Side-chain recognition between a minibinder and the flagellar protein FliJ

The target was FliJ from Betaproteobacteria, possibly a single domain of it: MPLWHKGRKLLTLSERKTQIQQRLLSLQMQAVATQEAQLLVIETSLLNVQTTLKAQCLNAIAVSKAQLFEHRRQQAVLLSEIQKLRLEQLQCKQQCELLKEQLETIRIRLRELDYKTMKFERWTQAEKQRWNLQALSSEEAEGQETMPWRGLSY

The starting design was a helical minibinder of 77 residues: MSDDDELSPEQIEEMARRSGVSPEDVRIFIEIFNSYLDSGDKLSPGEMYRRAERVLGVSRSTIRRLLAAYLDALLEQ

The site lay on helices from near the two ends of the target chain. It combined a nonpolar patch, formed by Leu3, Leu10, Leu13, Phe120 and Trp123, with charged residues including Lys6, Lys116, Lys119, Glu127 and Arg130. The binder met it with its second, third and fourth helices and its N-terminal loop. All structures and binding effects described here, however plausible, were predicted rather than measured. Each trial was made on the best design so far, called the parent, and compared with it.

The first trial combined Asp5 to Asn, Asp72 to Glu and Leu74 to Ile, and the variant's predicted engagement with the target faded. In the binder's N-terminal loop, neutral Asn5 gave up the salt bridge to target Lys116. On the fourth helix, Glu72 kept the bridge to Lys6, while Ile74 touched Leu10 but no longer Phe120. Either loss may have mattered, and new contacts from binder Tyr36 and Ser39 to Lys119 evidently did not compensate.

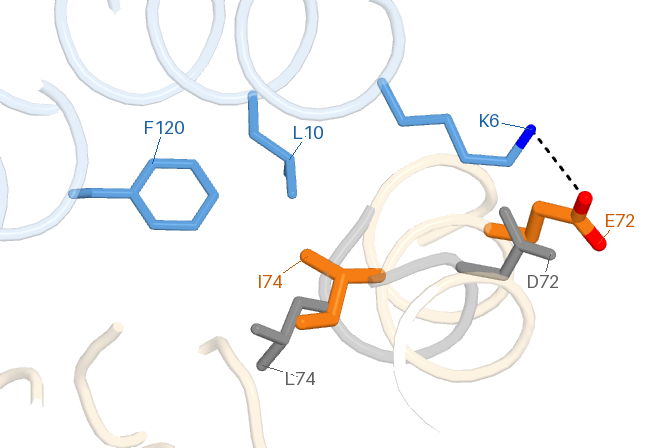
Leu74 to Ile and Asp72 to Glu near target Lys6, Leu10 and Phe120, with old side chains in gray, new ones in orange and target residues in blue. Only one of the repeated predictions is pictured each time, with dashes for its possible hydrogen bonds; only those that persist from model to model count as bonds in the text.

Next came Phe33 to Leu, Tyr36 to Leu and Leu74 to His, which in the model weakened the interface. Both aromatic rings, on the binder's second helix, had rested against target Trp123, and Phe33 against Phe120 as well. Neither leucine made a lasting contact, His74 kept only Leu10, and the binder shifted on the target. Thinner cover over the target's aromatic rings was a likely cause.

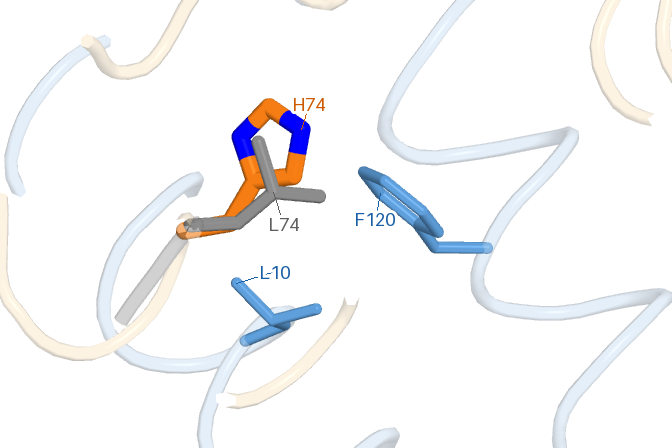
Leu74 to His, with target Leu10 and Phe120.

When Tyr49 to Ile was introduced into the parent, predicted binding weakened. From the third helix, the tyrosine had formed a hydrogen bond with target Glu127. Isoleucine, shorter and without a hydroxyl, found no stable partner, and binder Leu67 also lost touch with Trp123. The position appeared to need reach, a polar tip or both.

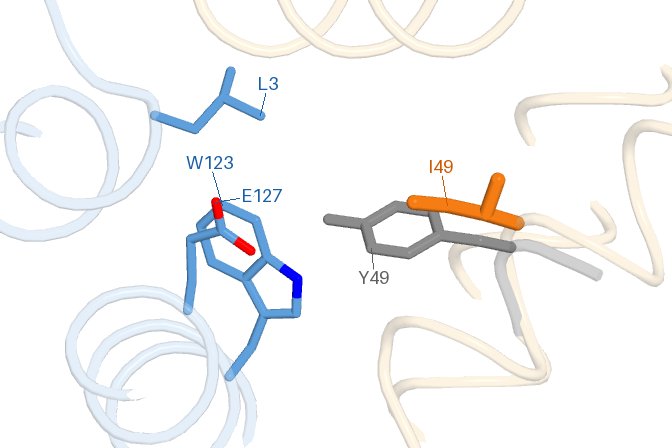
Tyr49 to Ile, with target Leu3, Trp123 and Glu127.

On the next prediction, Arg64 to Glu made little difference to binding. This fourth-helix arginine had lain against target Leu3, close to the like charge of Arg130. Glutamate removed that pairing but lost Leu3 and only grazed Arg130, which binder Arg60 now approached. One repulsion may simply have replaced another, and the change was not kept.

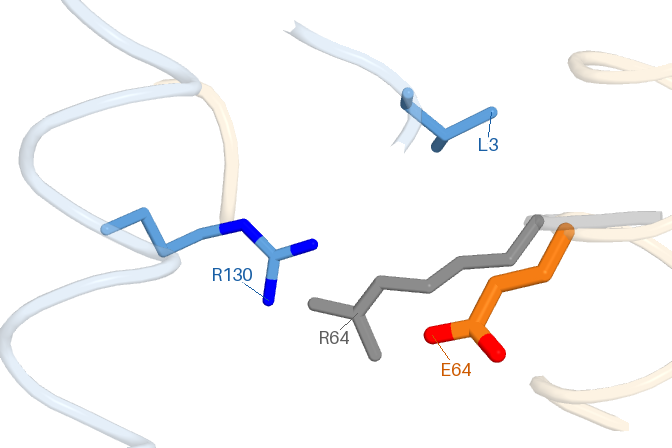
Arg64 to Glu, with target Leu3 and Arg130.

With Leu37 to Val, Leu67 to His and Leu74 to Ile together, the predicted complex was far weaker. In the parent, Leu37 on the second helix had covered target Lys119, Phe120 and Trp123, and Leu67 on the fourth had bridged Leu3 and Trp123. The variant could not be placed reliably, so its contacts were unknown. Altering the length, polarity and branching of these leucines at once plausibly spoiled the fit to the nonpolar patch.

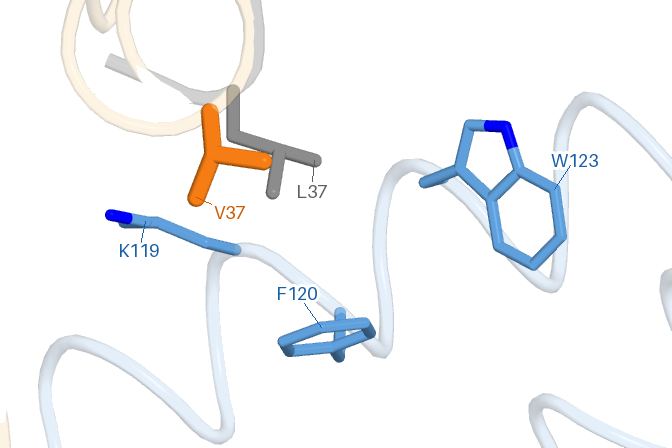
Leu37 to Val, with the variant laid onto the parent's pose beside target Lys119, Phe120 and Trp123.

For the variant carrying Tyr36 to Phe, Asp72 to Glu and Leu75 to Phe, predicted engagement fell sharply. Tyr36 had touched target Trp123, Asp72 had paired with Lys6, and Leu75, at the end of the fourth helix, had nestled among Lys9, Leu10 and Leu13. No dependable arrangement emerged. A rigid ring might have crowded the space around position 75, but the loss could not be assigned to any one replacement.

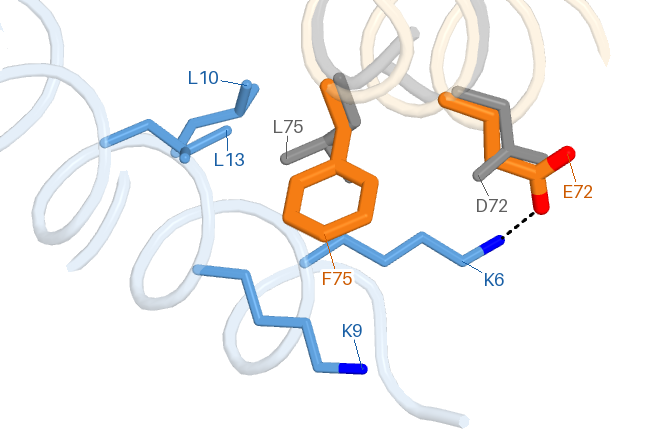
Leu75 to Phe and Asp72 to Glu, with target Lys6, Lys9, Leu10 and Leu13.

The following trial made Asp3 to Trp, Leu37 to Asp and Leu74 to Tyr, and the modelled interface weakened. Trp3, in the N-terminal loop, reached target Lys17, and Tyr74 added Lys116 to its contacts with Leu10 and Phe120. Asp37, however, made none of the leucine's contacts, the binder moved, and Tyr36 came away from Trp123. A small, charged carboxylate was probably a poor cover for aromatic rings, whatever was gained elsewhere.

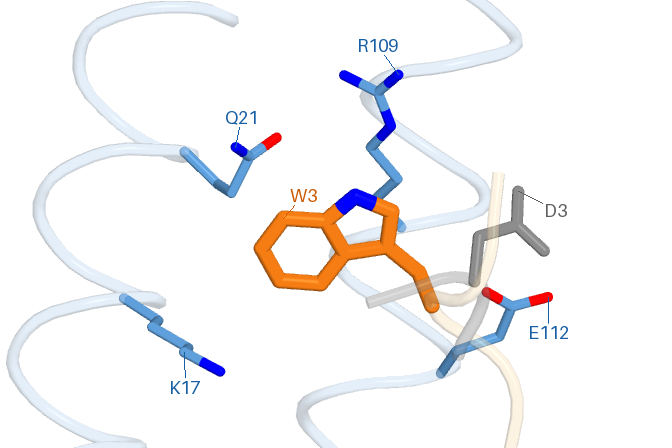
Asp3 to Trp, with target Lys17, Gln21, Arg109 and Glu112.

When Phe33 to Leu was introduced alone, binding was predicted to weaken. The contacts with target Phe120 and Trp123 disappeared, with no other notable change. Hydrophobicity was therefore apparently not enough here, and the longer, flat ring seemed necessary to reach the target's own rings.

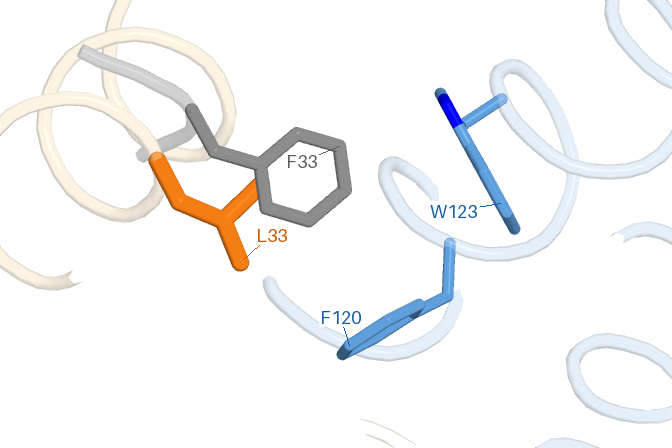
Phe33 to Leu, with target Phe120 and Trp123.

By the next prediction, Asp4 to Glu, Asp5 to Val and Leu37 to Asp made binding weaker. Glu4 merely brushed target Lys116, and Val5 could not keep the salt bridge to it. Asp37 again lost its hold, while binder Tyr36 and Leu71 parted from Trp123. New contacts, including a bridge from binder Asp41 to Lys119, did not appear to repay these losses.

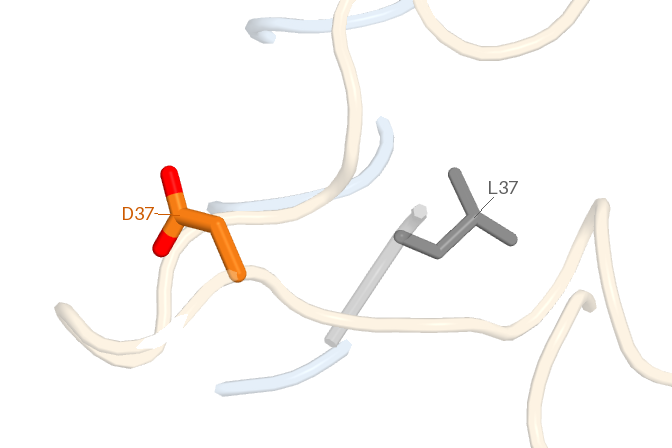
Leu37 to Asp, with the parent laid onto the variant's pose and no target residue near enough to be drawn.

With Leu74 to Met, the computed complex was about as tight as before. Methionine, flexible and nonpolar, lay against target Leu10 and Phe120 just as leucine had. Preserving this span probably explained the tolerance, but with no gain the parent stayed.

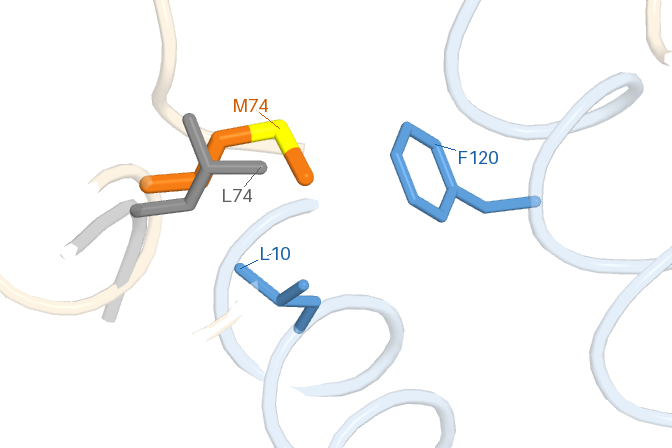
Leu74 to Met, with target Leu10 and Phe120.

The Asp4 to Ser variant's engagement with the target likely remained steady. Neither residue at this N-terminal loop position made a persistent contact, so the charge seemed dispensable. The replacement was not retained.

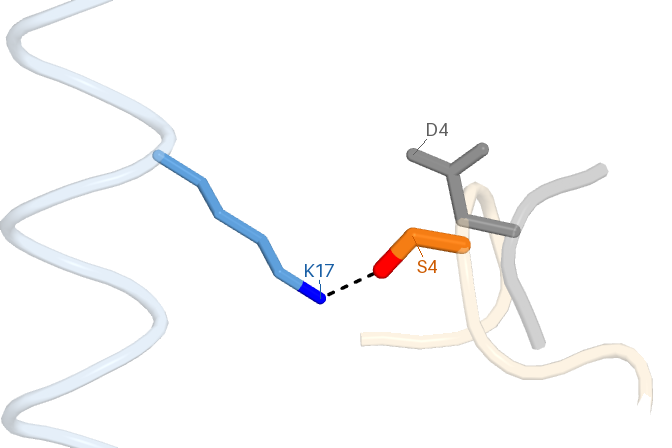
Asp4 to Ser, with target Lys17.

The trial of Asp5 to Tyr, Tyr49 to Phe and Leu67 to Tyr greatly weakened the modelled interface. It removed the charge that had paired with target Lys116 and the hydroxyl that had bonded to Glu127, and put a bulky ring where leucine had fitted against Leu3 and Trp123. The variant had no trustworthy placement, leaving the share of each change unknown.

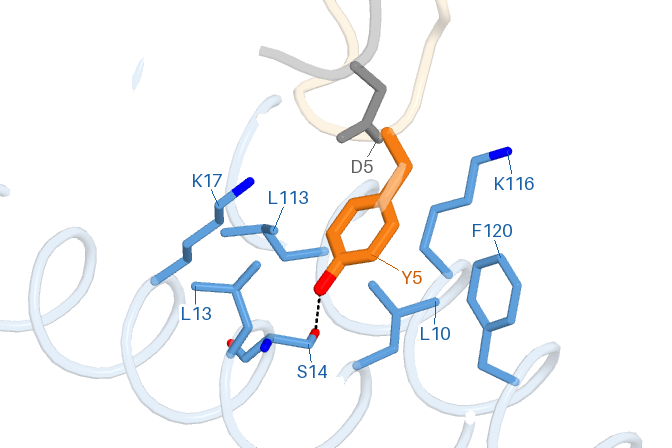
Asp5 to Tyr, with target Leu10, Leu13, Ser14, Lys17, Leu113, Lys116 and Phe120.

When Pro45 to Leu was introduced into the parent, predicted binding improved. At the start of the third helix, the compact proline had touched only target Ala126. Leucine kept that contact and extended to Glu127 and Arg130. Charged side chains have nonpolar stems, and covering these probably enlarged the buried surface. This variant became the parent.

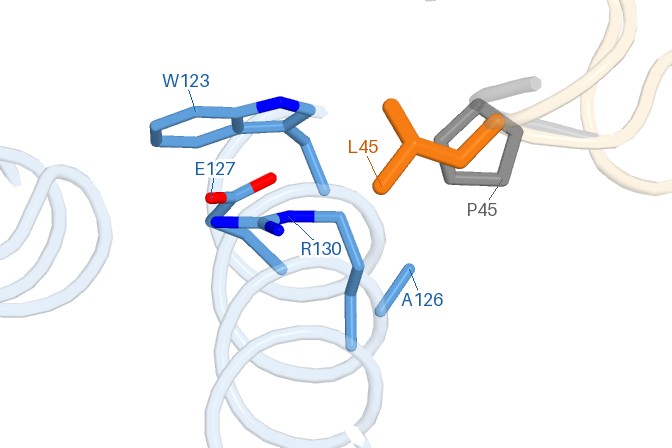
Pro45 to Leu, with target Trp123, Ala126, Glu127 and Arg130.

On the following prediction, Asp38 to Tyr, Arg64 to Asp and Leu74 to Phe made binding weaker. Asp38, on the second helix, had held a hydrogen bond to target Tyr115 and a salt bridge to Lys119, which tyrosine traded for contact with Lys116. Asp64 paired with Arg130 but also approached the like charge of Glu127, and Phe74 scarcely reached Leu10. The binder shifted, drawing Tyr36 and Leu37 off Trp123. These losses presumably outweighed the new ion pair.

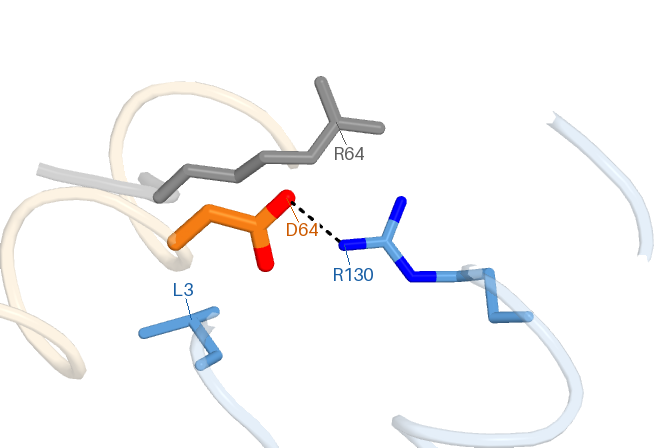
Arg64 to Asp, with target Leu3 and Arg130.

With Asp41 to Gly, the predicted complex was essentially no different. The aspartate, in the loop between the second and third helices, had no regular partner, and glycine only skimmed target Arg122. The side chain seemed to contribute little, and the parent was unchanged.

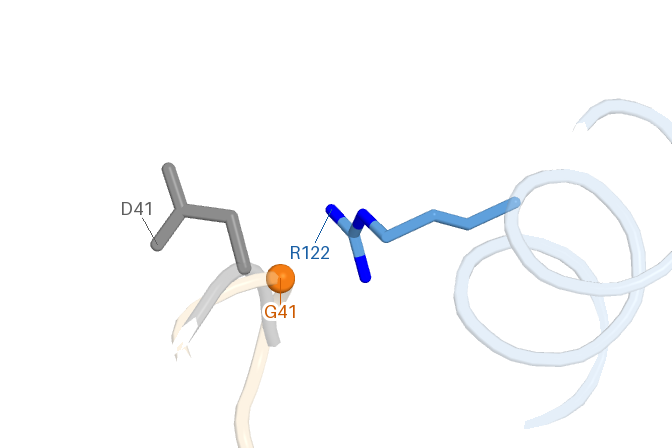
Asp41 to Gly, with target Arg122.

In the variant with Arg60 to Glu, Arg64 to Glu and Leu71 to Val, predicted engagement intensified. The glutamates, a turn apart on the fourth helix, each formed a salt bridge with target Arg130, and Glu64 kept contact with Leu3. Val71 touched Leu10 as well as the Lys6 and Trp123 that leucine had met in this parent. Binder Tyr49 gained a hydrogen bond to Arg130, and Ala68 settled against Lys6. Since Glu64 alone had been neutral in the earlier parent, reversing both charges may have been what counted, although the valine's part was not separated. All three replacements were carried forward.

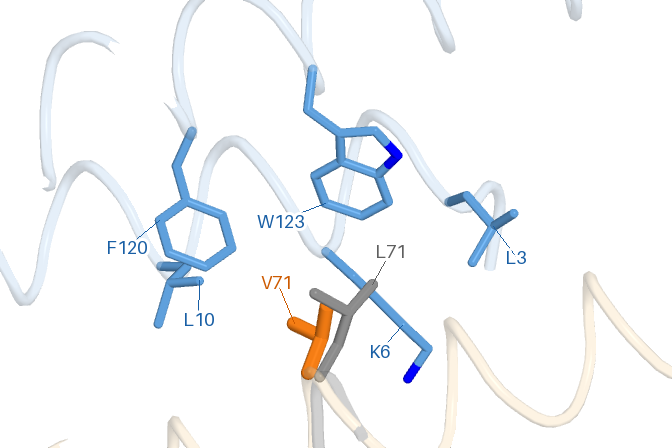
Leu71 to Val, with target Leu3, Lys6, Leu10, Phe120 and Trp123.

The trial of Ala52 to Ser, Ala68 to Ser and Leu75 to Ile left the modelled interface about as strong. Ser52, on the third helix, stayed clear of the target. Ser68 exchanged nonpolar contact with target Lys6 for a hydrogen bond, and Ile75 preserved the contacts with Lys9, Leu10 and Leu13. These apparently even exchanges were not kept.

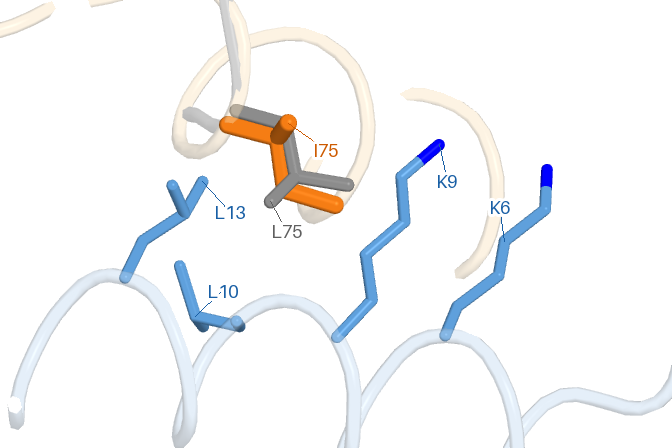
Leu75 to Ile, with target Lys6, Lys9, Leu10 and Leu13.

The best design overall carried Pro45 to Leu, Arg60 to Glu, Arg64 to Glu and Leu71 to Val. It was predicted to bind far better than the starting design, with a confidently modelled interface, and had the sequence: MSDDDELSPEQIEEMARRSGVSPEDVRIFIEIFNSYLDSGDKLSLGEMYRRAERVLGVSESTIERLLAAYVDALLEQ

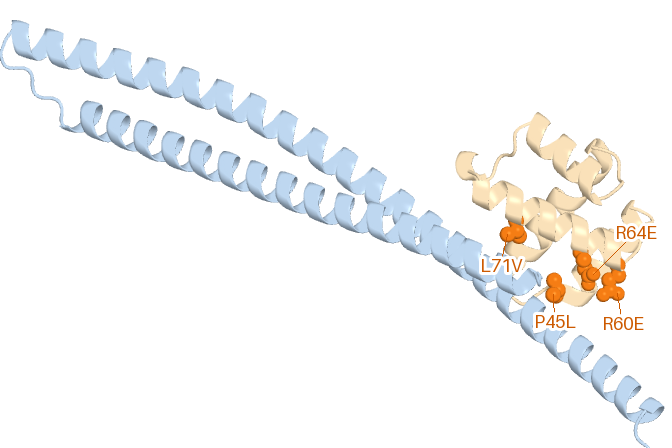
The final complex, with the target in pale blue, the binder in pale orange and side chains that differ from the start as orange spheres.

The predictions favored a close nonpolar cover over target Leu10, Phe120 and Trp123. On the binder this meant an aromatic ring at 33, supported by Tyr36, Leu37 and Leu67, with valine fitting at 71. Leucine or methionine served at 74, and leucine or isoleucine at 75. Leucine was preferred to proline at 45, where it extended the cover beyond target Ala126.

Around this core, the predictions favored acids facing the target's basic residues: binder Asp5 for Lys116, Asp38 for Lys119, Asp72 for Lys6, and Glu60 with Glu64 for Arg130. Tyrosine at 49 supplied hydrogen bonds to target Glu127 and Arg130, whereas loop positions 4 and 41 tolerated small neutral residues. The clearest things to avoid were leucine at 33 and isoleucine at 49. On the less direct evidence of combined replacements, the predictions also disfavored charge at 37, loss of the acids at 5 and 38, arginines facing target Arg130, and reshaping several core side chains at once.